Target, a CBS domain-containing protein from Actinomycetes (possibly a single domain of it): MENPEVRSLMNTAPYSVGEDETLLMAWEVLERSGQRALPVVRADGCCAGVLDRAELAVACAGDVLSRRRVRDLVRSRRTARIHPEESVSHAASVMTEEDTDALPVTDRHGQLVGLLMSRDYVAAAAGLHHRAAAAAVSERPARVTLPGLPPQPAERERGIVIP

Starting minibinder, 92 residues: SDDDDNLVVEVDESAFDEEGGFVIIVAKNKGKIPKLFRISKKAFNRFKKEKIKDEKELERVLLKLGRKLAKKKGHTGSLSYEDLLEVYEELQ

In silico complex, binder last:
Amino acid sequence: MENPEVRSLMNTAPYSVGEDETLLMAWEVLERSGQRALPVVRADGCCAGVLDRAELAVACAGDVLSRRRVRDLVRSRRTARIHPEESVSHAASVMTEEDTDALPVTDRHGQLVGLLMSRDYVAAAAGLHHRAAAAAVSERPARVTLPGLPPQPAERERGIVIP
Amino acid sequence: SDDDDNLVVEVDESAFDEEGGFVIIVAKNKGKIPKLFRISKKAFNRFKKEKIKDEKELERVLLKLGRKLAKKKGHTGSLSYEDLLEVYEELQ
Repeated sequence: MENPEVRSLMNTAPYSVGEDETLLMAWEVLERSGQRALPVVRADGCCAGVLDRAELAVACAGDVLSRRRVRDLVRSRRTARIHPEESVSHAASVMTEEDTDALPVTDRHGQLVGLLMSRDYVAAAAGLHHRAAAAAVSERPARVTLPGLPPQPAERERGIVIP
Repeated sequence: SDDDDNLVVEVDESAFDEEGGFVIIVAKNKGKIPKLFRISKKAFNRFKKEKIKDEKELERVLLKLGRKLAKKKGHTGSLSYEDLLEVYEELQ
């Protein structure tokens, strides 16, 4: 029937990293986000590219993490992009043609507005489109999370009934 | 419609401690690209030691900071001791 738009499948709130940030910062963002690809932005929010986890791990080998900048990895190549109103079938074609698992989604001014991953198609096919993400963000008042012991999933002490 | 309805401010230390390390401050709103800002661990700890009496006061400062960061056009950047101090003074 309908060929859905990219916006219906994409992550609308991806973590991103500035092109002037160090590779160390990019690694920290990937570590915290659990994302497999990381959109790169300029100071004004325009997309400058995307990094995948494997290439960042390779670039971070050795002792260059704090001296090299994200722009050093992305400015030497073209990064395919997609608009949120384009069809998911077209985006899949672009992923295939460009041999990438990730497309940054941009508006007509080049501003980053989302991230589309090949795994988003797999999740949609499985009936899992973004359910976990929606549940994570909709239920709490404004709050602060401070550093401490490593966070754990809800355990027996946090409201799991103990027989 | 309410910008801070689902605001979450996360604070954590970098896993790598090069150049003394960083504290990473993340301001997240539902449906918006998260804002990530860093401050040197030294500057952050100095601020806590000099200005903060308890954890609740720190939380109020960080929440107000997060609201300011959520409104910035850029998604990433650096913060200084003075950025924290400015927010602290606005709350007094």

The site has three parts. Target residues Arg143 to Thr145 form a strand that pairs with the binder's first strand, while the binder's second helix covers target Val144 and Leu146. A target helix presents Leu24, Met25, Glu28, Val29 and Arg32, with Tyr15 nearby. The target surface around Val41 and Asp44 meets the binder loop at positions 73 to 75. All structures and binding effects described here are predicted by computation, and none has been measured.

Round 1 tests Lys28Tyr, which is predicted to weaken binding greatly. In the starting design, binder Lys28 hydrogen-bonds to target Tyr15 from the second strand. A rigid aromatic ring may be unable to reproduce the reach of the flexible lysine, although the mutant has no reliable bound model in which to check this.

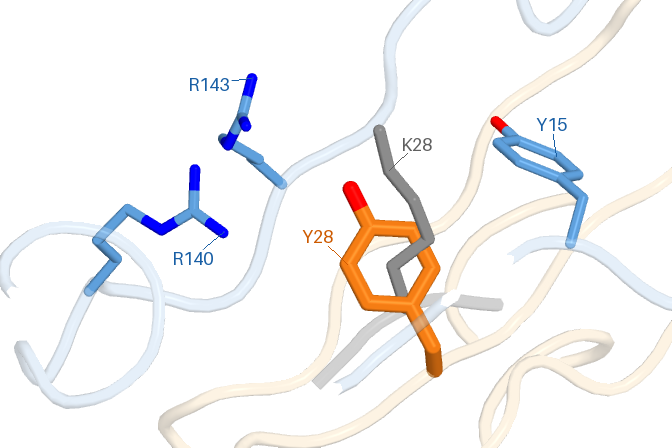
Lys28Tyr, with the old side chain in gray, the new one in orange and target Tyr15, Arg140 and Arg143 in blue. Only one of the repeated predictions is pictured each time, with dashes for its possible hydrogen bonds; the description keeps to bonds found in a majority of the models.

Round 2 makes Glu55Lys+His75Gln, and predicted affinity is lower. Binder Glu55 originally rests against target Leu146, and binder His75 against target Val41. One mutation reverses a charge and the other removes a ring, but the mutant cannot be placed with confidence and neither can be singled out. The starting design remains the incumbent.

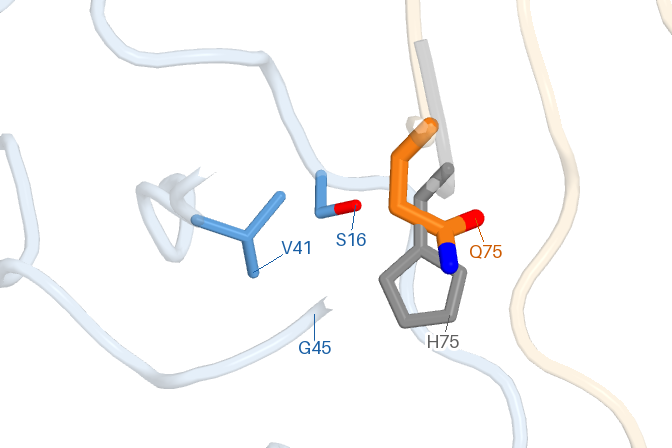
His75Gln beside target Ser16, Val41 and Gly45.

Round 3 introduces Lys73Arg, which is predicted to strengthen binding greatly. The lysine simply lies against target Asp44, whereas the arginine hydrogen-bonds to that residue's backbone, plausibly anchoring the loop through its longer, donor-rich side chain. Elsewhere, binder Asp5 gains a backbone hydrogen bond with target Ala142, and binder Arg38 trades its salt bridge to target Glu21 for contact with Met25. This design becomes the incumbent.

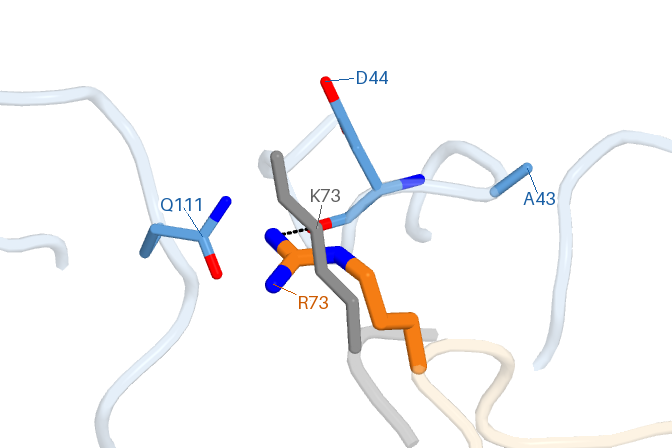
Lys73Arg with target Ala43, Asp44 and Gln111.

In round 4, Val9His is expected to be a much weaker binder. Binder Val9 lies at the center of the paired strand, forming backbone hydrogen bonds with target Arg143 and Thr145 and touching Val144. Beta-branched valine favors strand geometry, so a larger, polar histidine may disturb the pairing. No dependable pose emerges for the mutant.

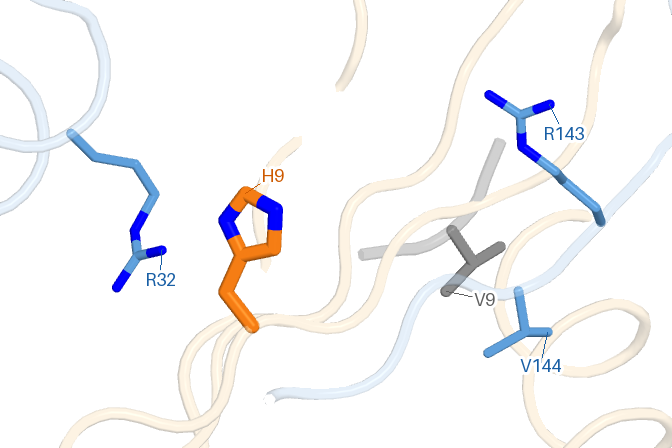
Val9His, overlaid on the earlier pose, with target Arg32, Arg143 and Val144.

Round 5 tries His75Tyr, which is expected to hurt. In the incumbent, binder His75 contacts target Val41 and hydrogen-bonds to target Ser16. Tyrosine keeps only the Val41 contact, and the binder shifts on the target. The shift suggests that the larger ring fits this loop position poorly.

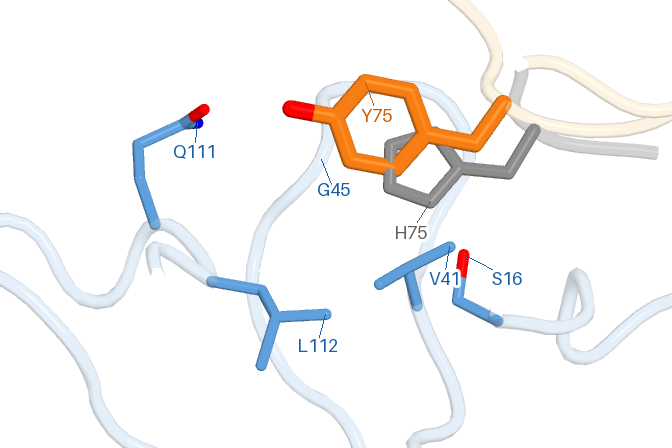
His75Tyr among target Ser16, Val41, Gly45, Gln111 and Leu112.

Round 6 combines Asp12Phe+Lys56Glu, and predicted affinity is higher. Binder position 12 gives up a salt bridge with target Arg32 and instead lays a phenyl ring against both Arg32 and Tyr15, whose flat groups suit an aromatic partner. Binder Glu10 also gains a hydrogen bond to target Tyr15, and binder Phe22 a contact with target Leu24. Position 56 has no persistent target contact in either form, so the phenylalanine is the likelier cause, though it is not tested alone. Both mutations are carried forward.

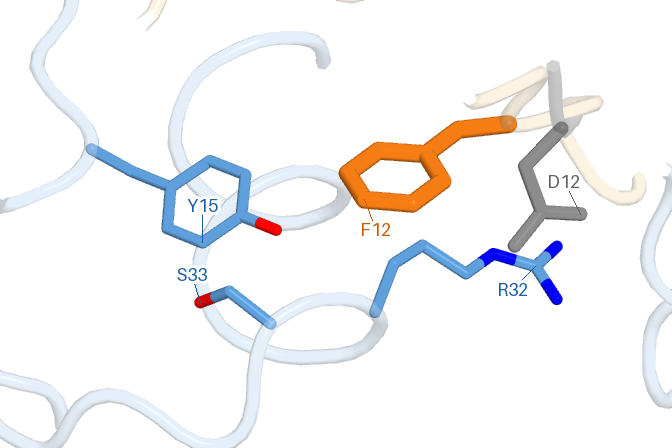
Asp12Phe with target Tyr15, Arg32 and Ser33, the old binder overlaid on the new pose.

Round 7 makes Glu10Met, which is predicted to weaken binding. Methionine cannot replace the glutamate's hydrogen bond to target Tyr15 and only grazes that residue. The binder moves, its Phe12 leaves Tyr15, and its Val11 loses a backbone hydrogen bond with target Thr145. The cost may come from this wider loosening of the strand.

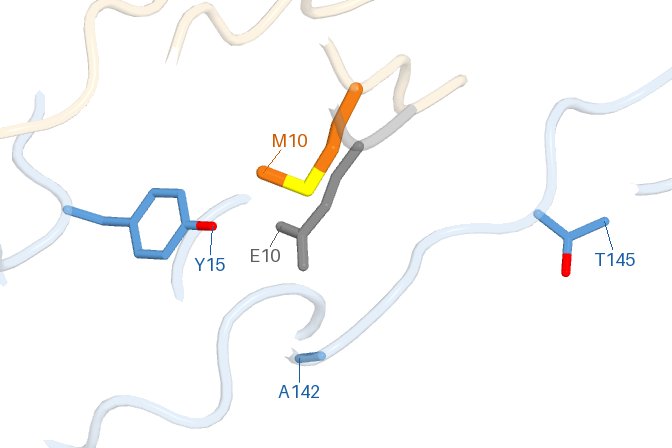
Glu10Met near target Tyr15, Ala142 and Thr145.

In round 8, Gly74Ala+His75Gln is expected to help. Binder Gln75 gives up the histidine's contact with target Val41, stays against Gly45 and forms a backbone-to-backbone hydrogen bond with target Ala43. Binder Ala74 hardly reaches the target, but replacing glycine may steady the loop in a shape that allows this bond. His75Gln was also part of the unfavorable pair in round 2, so its value may depend on the accompanying residues. The double mutant becomes the incumbent.

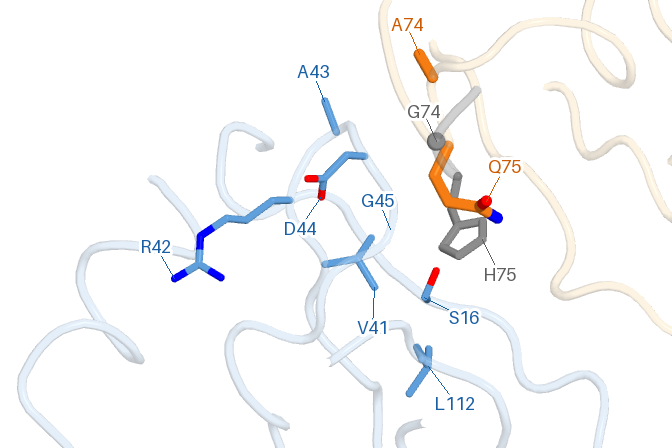
Gly74Ala+His75Gln with target Ser16, Val41 to Gly45, and Leu112.

Round 9 tests Arg38Tyr, and predicted affinity is much lower. In the incumbent, binder Arg38 lies against target Glu21 and Met25 and again forms a salt bridge with Glu21. Tyrosine touches both residues but cannot pair with the charge. This suggests a preference for a cation here, although round 3 improved while losing the same bridge, so the bridge may not be the whole explanation.

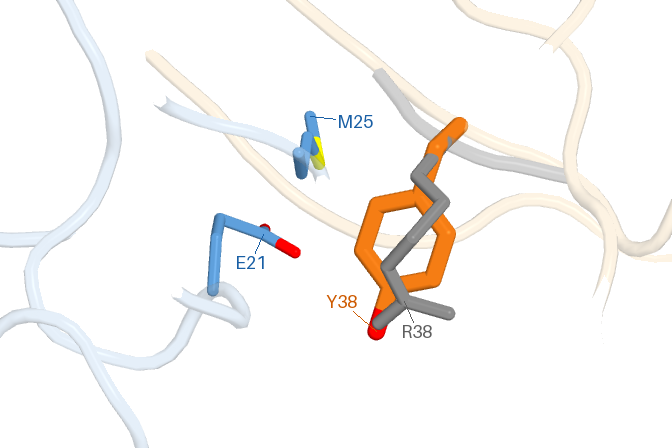
Arg38Tyr beside target Glu21 and Met25.

Round 10 introduces Phe22Ala+Thr76Trp, which is predicted to weaken binding sharply. Binder Phe22 covers Leu24, Met25 and Glu28 on the target helix, and alanine leaves only a faint contact with Met25. Binder Trp76 reaches much further than threonine, hydrogen-bonding to target Ser16 and spreading across to Met25 and Val29, yet the pose shifts and binder Phe12 loses target Tyr15. Lost helix coverage, crowding by tryptophan or both could be responsible.

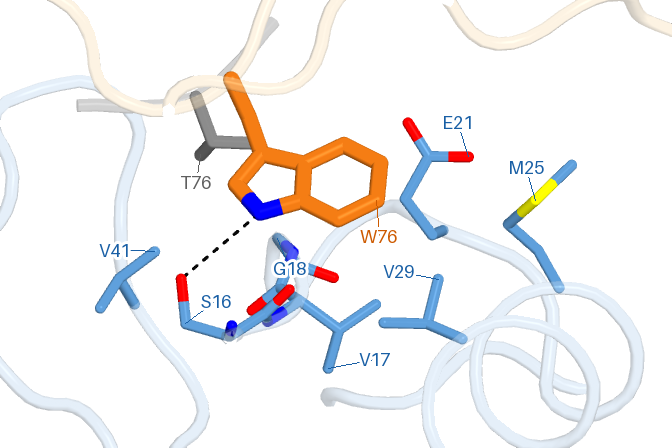
Thr76Trp with target Ser16, Val17, Gly18, Glu21, Met25 and Val29.

Round 11 makes Leu58Glu+Glu59Met, and predicted affinity is about the same. Binder position 58 loses a marginal contact with target Leu146. At binder position 59, glutamate rests on target Val144 and Leu146, whereas methionine only brushes Val144 and Ile160. This part of the binder helix appears tolerant, unless the two effects cancel. The incumbent is kept.

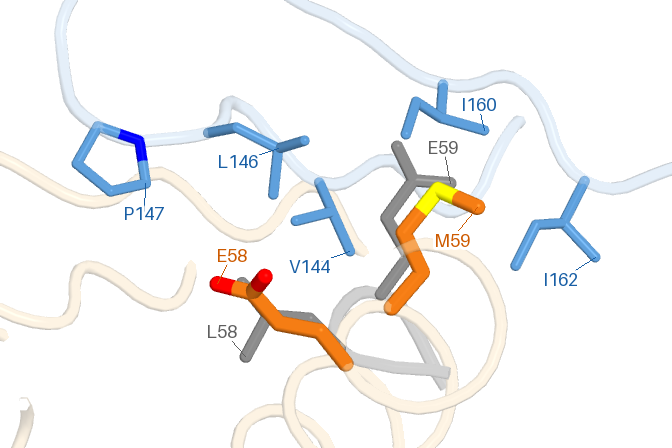
Leu58Glu+Glu59Met near target Val144, Leu146, Pro147, Ile160 and Ile162.

In round 12, Glu13His+Arg67Val is expected to hurt substantially. Binder Glu13 hydrogen-bonds through its backbone to target Arg32 and lies against Pro147, while binder Arg67 scarcely meets target Ala142. Histidine might disturb the end of the first strand, and valine is a poor helix former, but the mutant's placement is too uncertain to support either explanation.

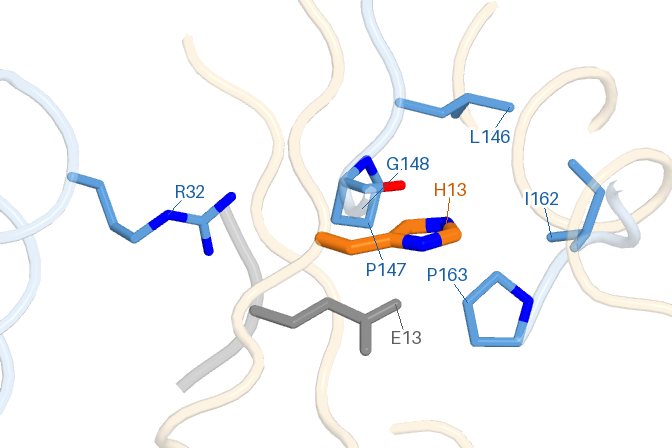
Glu13His, overlaid on the earlier pose, with target Arg32, Leu146, Pro147 and Gly148.

Round 13 tries Leu7Tyr+Glu10Arg, which is expected to give a much weaker binder. In the incumbent, binder Leu7 pairs with the backbone of target Arg143 and binder Glu10 hydrogen-bonds to target Tyr15. The mutant docks differently: its Tyr7 pairs with target Ile162, and its Arg10 bonds to the backbones of target Val64 and Arg158, close to the like charge of target Arg67. The pair apparently disfavors the original arrangement without offering an equally good one.

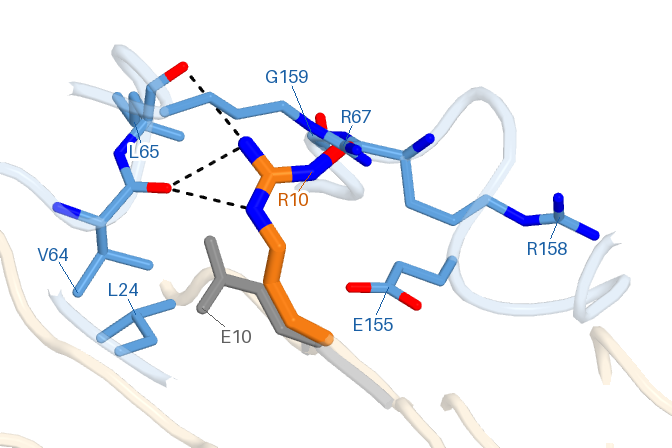
Glu10Arg with target Leu24, Val64, Arg67, Arg158 and Gly159, the old binder overlaid on the new pose.

Round 14 tests Phe12Trp, which is predicted to leave binding essentially unchanged. The larger ring keeps target Tyr15 and Arg32 and also reaches Val29, but binder Glu10 and Val26 lose their contacts with Tyr15. Gains and losses may balance, and the Glu10 hydrogen bond seems dispensable in this setting. Phenylalanine is retained.

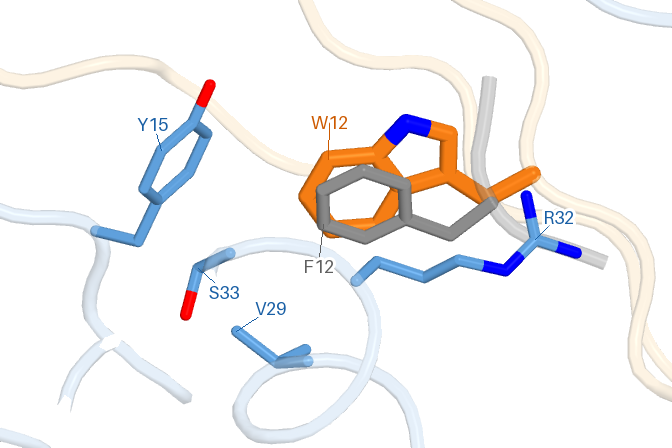
Phe12Trp among target Tyr15, Val29, Arg32 and Ser33.

Round 15 combines Lys30Thr+Ala74Lys, and predicted affinity is far lower. Both binder positions are peripheral, with Lys30 just reaching target Val137 and Glu139, and Ala74 just reaching target Ala43. These slight contacts do not explain so large a loss, and the mutant yields no trustworthy complex to inspect.

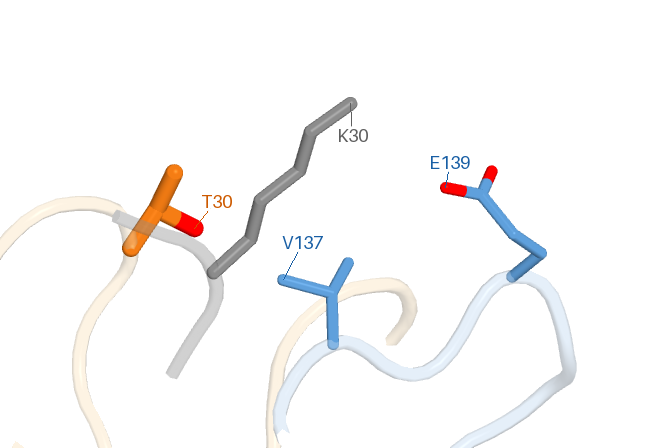
Lys30Thr, overlaid on the earlier pose, with target Val137 and Glu139.

In round 16, Leu7Met+Glu55Thr is expected to make little difference. Binder Met7 preserves the backbone hydrogen bond with target Arg143, which needs no side-chain atoms. Binder Thr55, shorter than glutamate, keeps only a light contact with target Leu146, suggesting that close packing from this position matters little. Neither mutation is adopted.

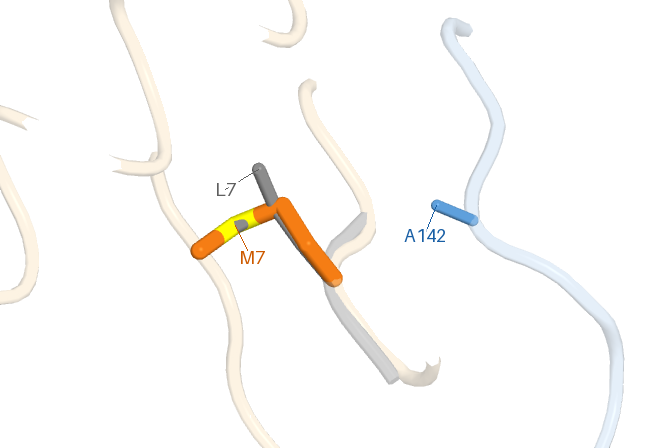
Leu7Met beside target Ala142.

The best design overall is the incumbent from round 8, Asp12Phe+Lys56Glu+Lys73Arg+Gly74Ala+His75Gln. It is expected to be a much stronger binder than the starting design, and its interface is modelled with confidence.

Final sequence: SDDDDNLVVEVFESAFDEEGGFVIIVAKNKGKIPKLFRISKKAFNRFKKEKIKDEEELERVLLKLGRKLAKKRAQTGSLSYEDLLEVYEELQ

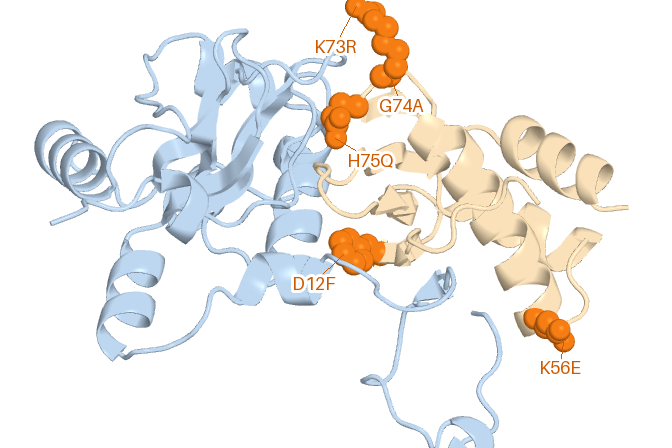
The whole final complex, with the target in pale blue, the binder in pale orange and the side chains that differ from the start as orange spheres.

The predictions favor a binder whose positions 7, 9 and 11 pair through the backbone with target Arg143 and Thr145, with a strand-forming valine at 9 and either leucine or methionine at 7. Binder Leu62 and Leu63 cover target Val144 alongside, though neither is varied. Around target Tyr15 and the neighboring helix, the favored binder has an aromatic ring at 12, the hydrogen-bonding Glu10 and Lys28, and probably a large hydrophobic residue at 22. Arginine is preferred to tyrosine at binder position 38, opposite target Glu21. Beside target Ala43 to Gly45, the preferred loop has Arg73, the clearest single gain, followed by Ala74 and Gln75 together.

The predictions disfavor histidine at binder position 9, methionine at 10, and tyrosine at 28, 38 or 75. Arginine at 10, histidine at 13, lysine at 74 and tryptophan at 76 also warrant caution, although each appears only with a second mutation. On this target, extra contacts from a bulky side chain are not expected to help when they come at the expense of existing ones around Tyr15.